Interviewer: The target is a bacterial type II toxin-antitoxin system toxin of the RelE/ParE family, or possibly one domain of it, and the binder is a nanobody.

Target: MYRIQLARRAERGLRRIRQGDPTSYQRIAEAIRSLARDPQPAGVVKMAMFDPPAWRLRVGQYRVVYEIHETEVVIVGVNVAPRGEVYR

Starting nanobody, numbered sequentially: QVQLVESGGGLVQPGGSLRLSCVASGFTFDDYSMNWFRQAPGKEREFVAGVIVAIDFTYYADSVKGRFTVSRDDAKNTVYLQMNSLKPEDTGVYYCKREDYDPAFNLWGQGTQVTVSS

Computed backbone of the complex, before any changes:
Amino acid sequence: MYRIQLARRAERGLRRIRQGDPTSYQRIAEAIRSLARDPQPAGVVKMAMFDPPAWRLRVGQYRVVYEIHETEVVIVGVNVAPRGEVYR
Amino acid sequence: QVQLVESGGGLVQPGGSLRLSCVASGFTFDDYSMNWFRQAPGKEREFVAGVIVAIDFTYYADSVKGRFTVSRDDAKNTVYLQMNSLKPEDTGVYYCKREDYDPAFNLWGQGTQVTVSS
């Protein structure tokens, strides 16, 4: 099981979503918690241009951007997904 | 002034219970991880339990899982550690820590002594 950490930008993003869209906040929080057991769920996209590589997961109209380290998952950002962004 | 103050430590027999409190001043803990560590004499501080407040996610060290529970009271800006079924190996100074991904935002409390002995 991976330890989860949130970067400050991700914490601020989550707080804004909790205040303005609490239903989506609950779905996003559950998705992040599930990354502790499975950091590469179905539908995740690898963003190979980053070092270390970043990953993105869509939750409704939002995306979660994170990194996978040996023993932890670091949530780098949570924001509205850009229009036209592709998920598999 | 930004600080963390632990309380609730004491002497207890094996099998007993204690509840530790960590009161935060000068900041709200919603943007941080709030963690408990402990240090036995002659040993390094070790992680015990904590909460990632932003996603309401609690973590426990294997040695305390099922016996200890982290909770919080946001109105009092306080994090708790409920310790049940205490063992002599739980003896140590318990510290509350504010943690962030950026270590410049980390902050330690002063600690509270927990002693478990017959």

Where is the site?

Designer: It spans the target's first strand and nearby helices, where hydrophobic residues such as Ile4, Leu6 and Ile32 lie among arginines. The structures and binding effects here are all computed, not measured. Each mutant is compared with the parent, the best design so far.

Interviewer: What does I55W do in the nanobody's CDR2?

Designer: It is expected to be a weaker binder. Ile55 rests against the target's Leu6, Ala29 and Ile32, with a backbone hydrogen bond to Arg33. Tryptophan may be too bulky here, though the mutant has no reliable pose to check.

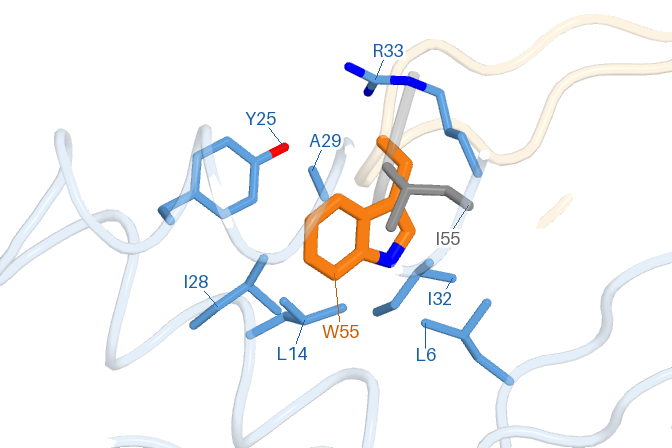
I55W overlaid on the parent's pose, with the old side chain gray, the new one orange, and target residues including Leu6, Ala29 and Ile32 blue. Each close-up shows one of several predicted models, with close polar atoms joined by dashes; the text counts only contacts that most of the models share.

Interviewer: And D100S, in CDR3?

Designer: The score is about level, so the parent stays. Asp100 forms a salt bridge with the target's Arg8 but lies near the like-charged Glu11. Removing both effects might cancel out, but the mutant's pose is uncertain.

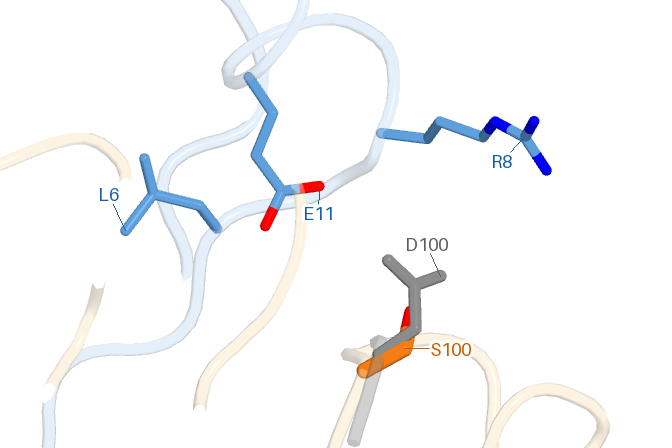
D100S with the target's Leu6, Arg8 and Glu11.

Interviewer: What about reversing a CDR1 charge with D31K?

Designer: That is predicted to stabilize the complex, and it becomes the parent. Asp31's salt bridge to the target's Arg15 gives way to lysine lying against Glu11, and Asp100 is no longer close to that glutamate. Relief of repulsion may contribute.

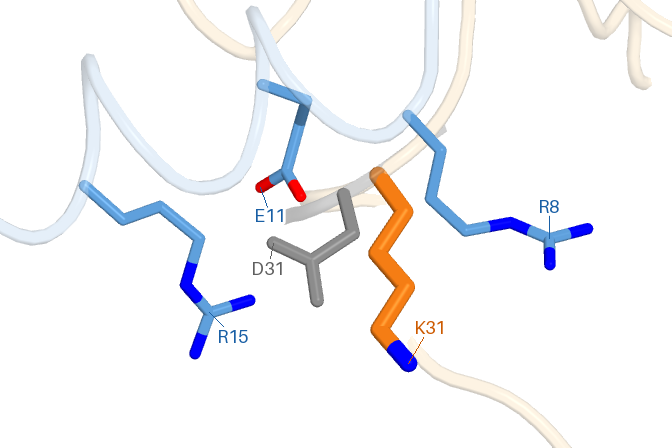
D31K with the target's Arg8, Glu11 and Arg15.

Interviewer: How does N35S, also in CDR1, fare?

Designer: It is superior by the score and is kept. Asn35 only grazes the target's Arg3, and serine makes no lasting contact. Elsewhere, Ala54 gains the target's Leu6, Tyr59 gains Met1, and Glu99 hydrogen-bonds to Gln5, while Lys31 loses Glu11 and Phe57 loses Ala36. The smaller residue may let the interface resettle.

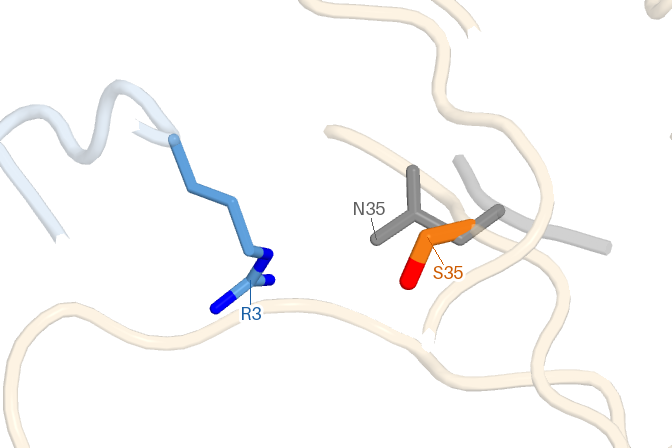
N35S beside the target's Arg3.

Interviewer: What happens with Y101F in CDR3?

Designer: The mutant is expected to bind more weakly. Both rings sit against the target's Ala7 and Val74, so the contacts don't explain the cost of losing the hydroxyl.

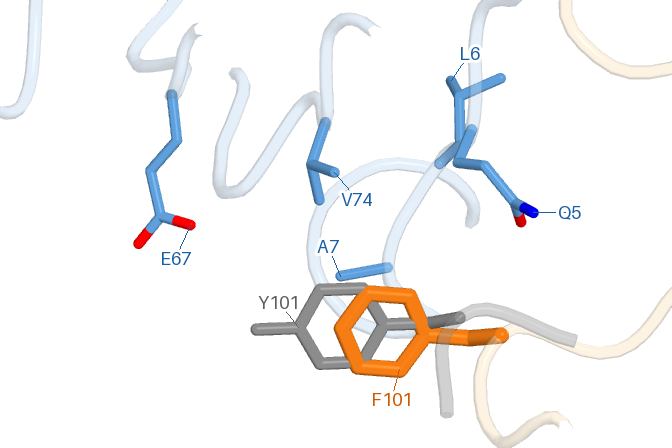
Y101F with the target's Ala7, Glu67 and Val74.

Interviewer: And A54I in CDR2?

Designer: We get a stronger predicted binder and a new parent. Isoleucine retains alanine's contact with the target's Leu6 and its backbone hydrogen bond to Tyr25, and also reaches Leu14 and Arg15. It probably covers hydrophobic surface that alanine leaves open.

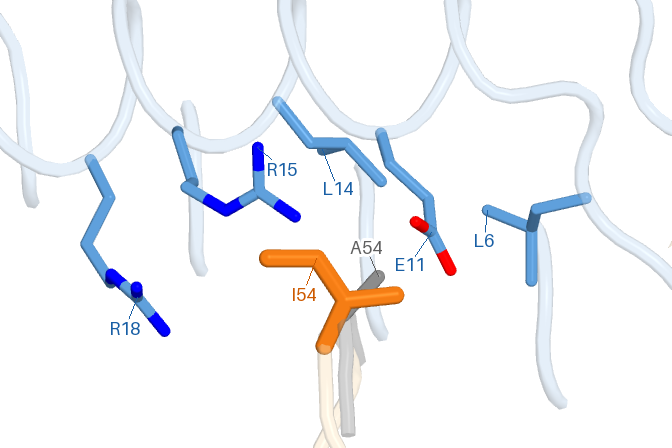
A54I with the target's Leu6, Leu14 and Arg15.

Interviewer: What does F57Y do in the same loop?

Designer: It is predicted to destabilize the complex greatly. In this parent Phe57 touches the target's Arg33 and Ala36, but tyrosine keeps only Arg33. Ile55 gains packing on Arg33, while hydrogen bonds from Tyr59 to Ile4 and Glu99 to Gln5 disappear. The hydroxyl seems hard to accommodate.

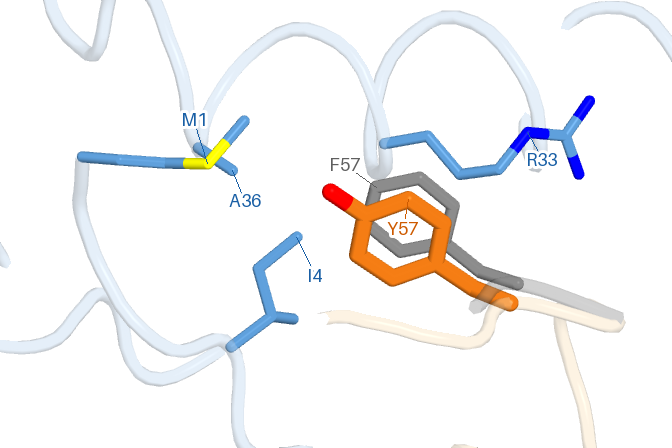
F57Y with the target's Ile4, Arg33 and Ala36.

Interviewer: How about I55V?

Designer: It is inferior by the score. Valine preserves the contacts with the target's Ala29, Ile32 and Arg33, so no lost partner explains it. Being one carbon smaller, it may fill the space less well.

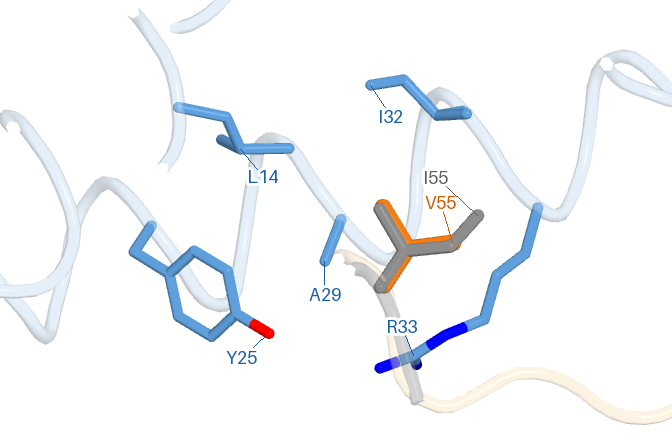
I55V with the target's Ala29, Ile32 and Arg33.

Interviewer: And Y101K?

Designer: A much weaker binder is expected. Lysine keeps the target's Ala7 but gives up Val74 and brings its positive charge against Arg8, which loses its salt bridge with Asp100. Repulsion probably compounds the loss of tyrosine.

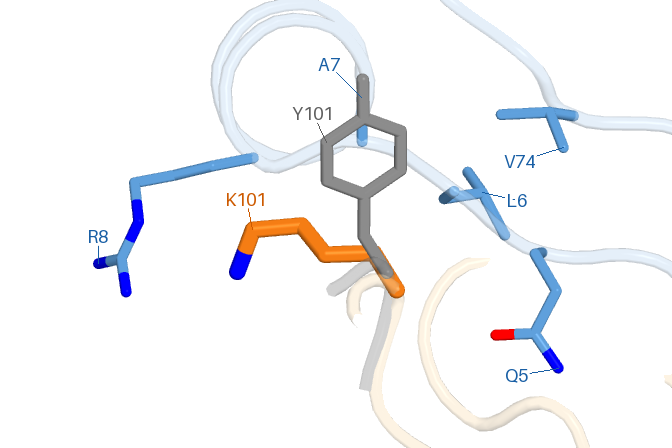
Y101K with the target's Ala7, Arg8 and Val74.

Interviewer: What comes of I52T in CDR2?

Designer: It is far inferior by the score. Ile52 lies against the target's Ile4. Threonine does too, adding Leu6 and a hydrogen bond to the Ile4 backbone, while Tyr59 loses its own bond there. Asp30 also gains a backbone bond to Arg15, and Phe57 touches Ile4. Despite these additions, a polar group may suit this greasy patch poorly.

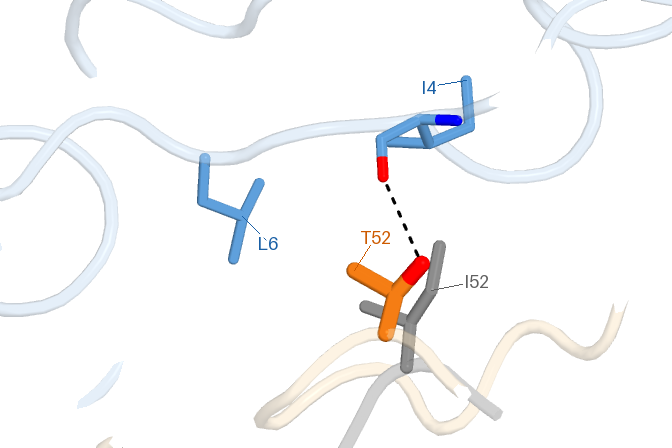
I52T with the target's Ile4 and Leu6.

Interviewer: And F57L?

Designer: Strong destabilization of the complex is predicted. Leucine keeps the target's Arg33 but trades Ala36 for Ile4, and Glu99's bond to Gln5 goes. Hydrophobicity alone seems insufficient without phenylalanine's shape.

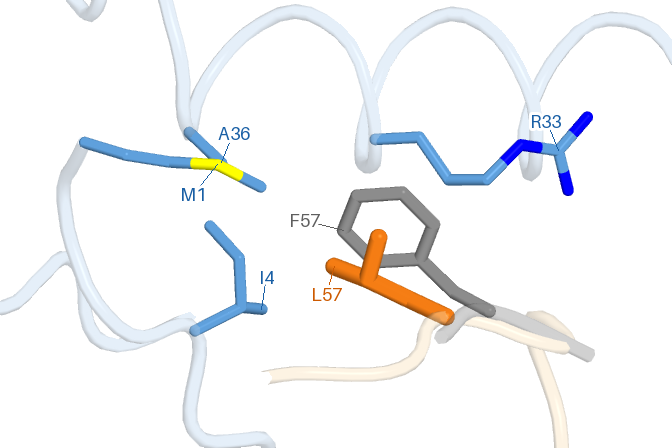
F57L with the target's Ile4, Arg33 and Ala36.

Interviewer: What about Y59L, also in CDR2?

Designer: This mutant is expected to be a stronger binder and becomes the parent. Leucine drops tyrosine's hydrogen bond to the target's Ile4 backbone but stays against Met1 and Arg3. Framework Phe47 now reaches Met1 too, so better packing may outweigh the lost bond.

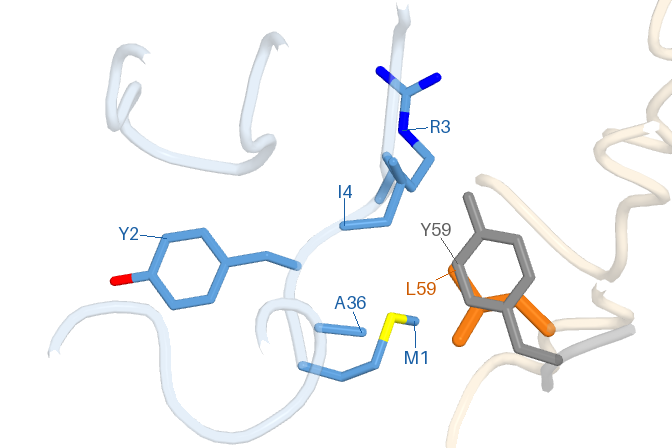
Y59L with the target's Met1, Arg3 and Ile4.

Interviewer: How does Y32R in CDR1 compare?

Designer: By the score, it is far inferior. Tyr32 has no persistent target contact in this parent, nor does arginine. However, Phe47 loses the target's Met1, and framework Asp62 loses a salt bridge with Arg37. The effect looks indirect, and its cause is unclear.

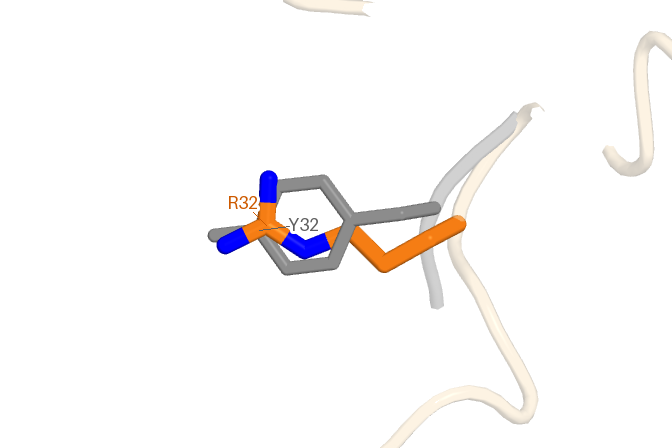
Y32R, with no target residue near enough to draw.

Interviewer: What does D100S do in this parent?

Designer: Here it is predicted to destabilize the complex severely. The salt bridge with the target's Arg8 goes, serine merely brushes Gln5, the pose moves, and Asp62 loses Arg37. Asp100 no longer sits near Glu11, so perhaps removing it now brings no compensating relief.

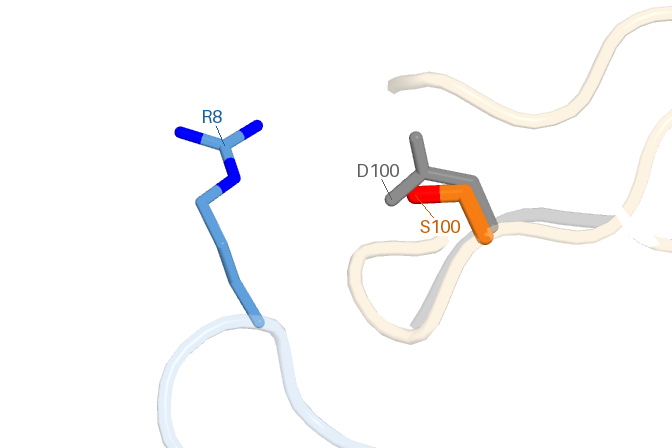
D100S beside the target's Arg8.

Interviewer: And the reversion K31D?

Designer: It is expected to be a far weaker binder. Lys31 has no stable target contact by now, but aspartate only skims the target's Arg15 without restoring the salt bridge, and Phe47 loses Met1. Both comparisons favor lysine, though direct contacts hardly explain why.

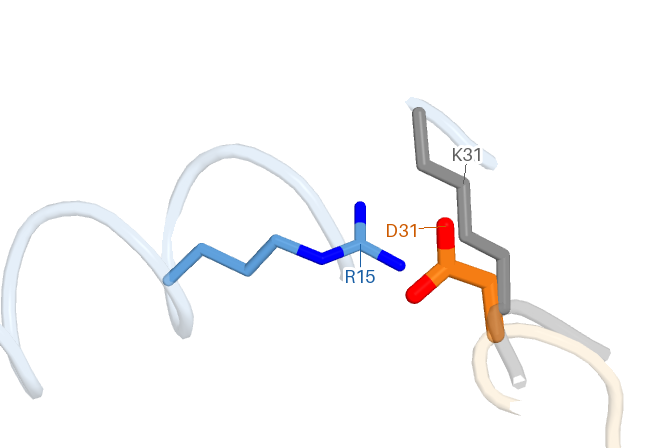
K31D beside the target's Arg15.

Interviewer: What about I55Y?

Designer: The mutant is greatly inferior by the score. Isoleucine fits against the target's Ala29 and Ile32, whereas the tyrosine mutant cannot be placed with confidence. As with tryptophan, I suspect the ring is too large.

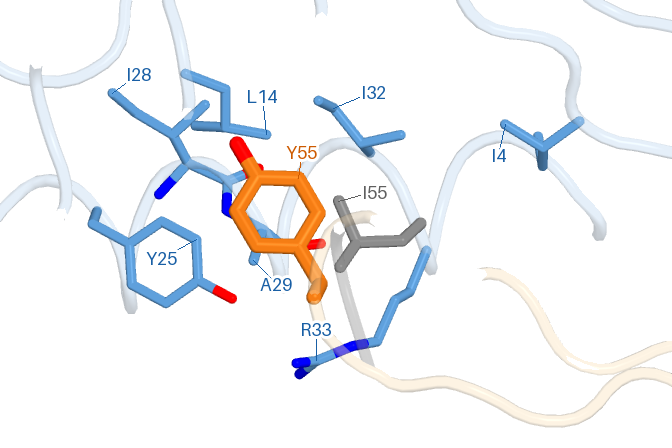
I55Y overlaid on the parent's pose, with the target's Ala29, Ile32 and Arg33.

Interviewer: And F57Y, now that Leu59 is present?

Designer: Again, marked destabilization is predicted. Tyrosine holds the target's Arg33 but not Ala36. Phe47 loses Met1 and Asp62 loses Arg37, and moving Lys65 away from the like-charged Arg37 evidently doesn't compensate.

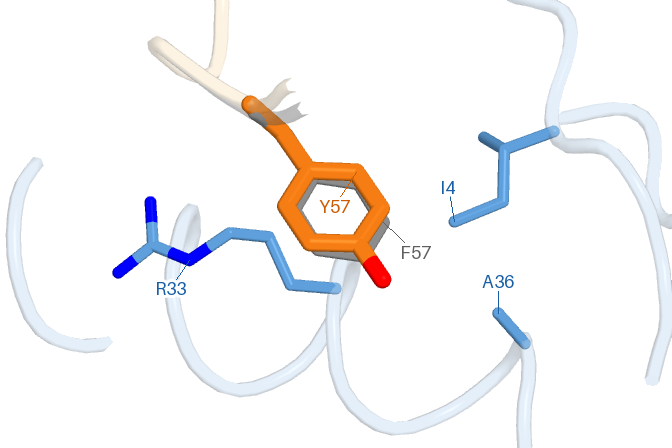
F57Y with the target's Ile4, Arg33 and Ala36.

Interviewer: Which design is best overall?

Designer: D31K/N35S/A54I/Y59L, which has a confidently modelled interface and is expected to be a much stronger binder than the start.

Its sequence: QVQLVESGGGLVQPGGSLRLSCVASGFTFDKYSMSWFRQAPGKEREFVAGVIVIIDFTLYADSVKGRFTVSRDDAKNTVYLQMNSLKPEDTGVYYCKREDYDPAFNLWGQGTQVTVSS

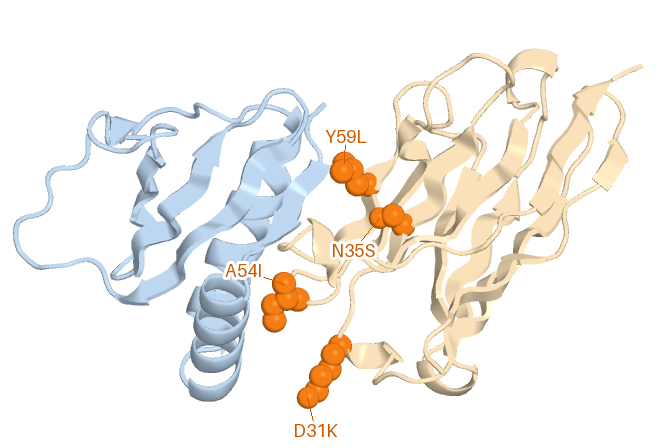
The final complex, with the target pale blue, the nanobody pale orange and the mutated side chains as orange spheres.

Interviewer: So what does this target want from a binder?

Designer: The predictions favor closely fitted hydrophobic side chains in CDR2. That means isoleucine at 52 against the target's Ile4, at 54 against Leu6 and Leu14, and at 55 against Ala29 and Ile32. Phenylalanine at 57 covers Arg33 and Ala36, while leucine at 59 joins Phe47 over Met1 and Arg3.

Around that core, they favor Asp100 paired with the target's Arg8 and Tyr101 against Ala7 and Val74. Glu99 and Asp62 also form modelled salt bridges, with Arg3 and Arg37, though neither is tested by mutation. Lys31, Tyr32 and Ser35 are preferred despite lacking steady contacts.

They disfavor threonine at 52, valine or large aromatics at 55, tyrosine or leucine at 57, and phenylalanine at 101. Positive charge at 32 or 101 and aspartate at 31 also fare poorly, as does serine at 100 once the other mutations are in place.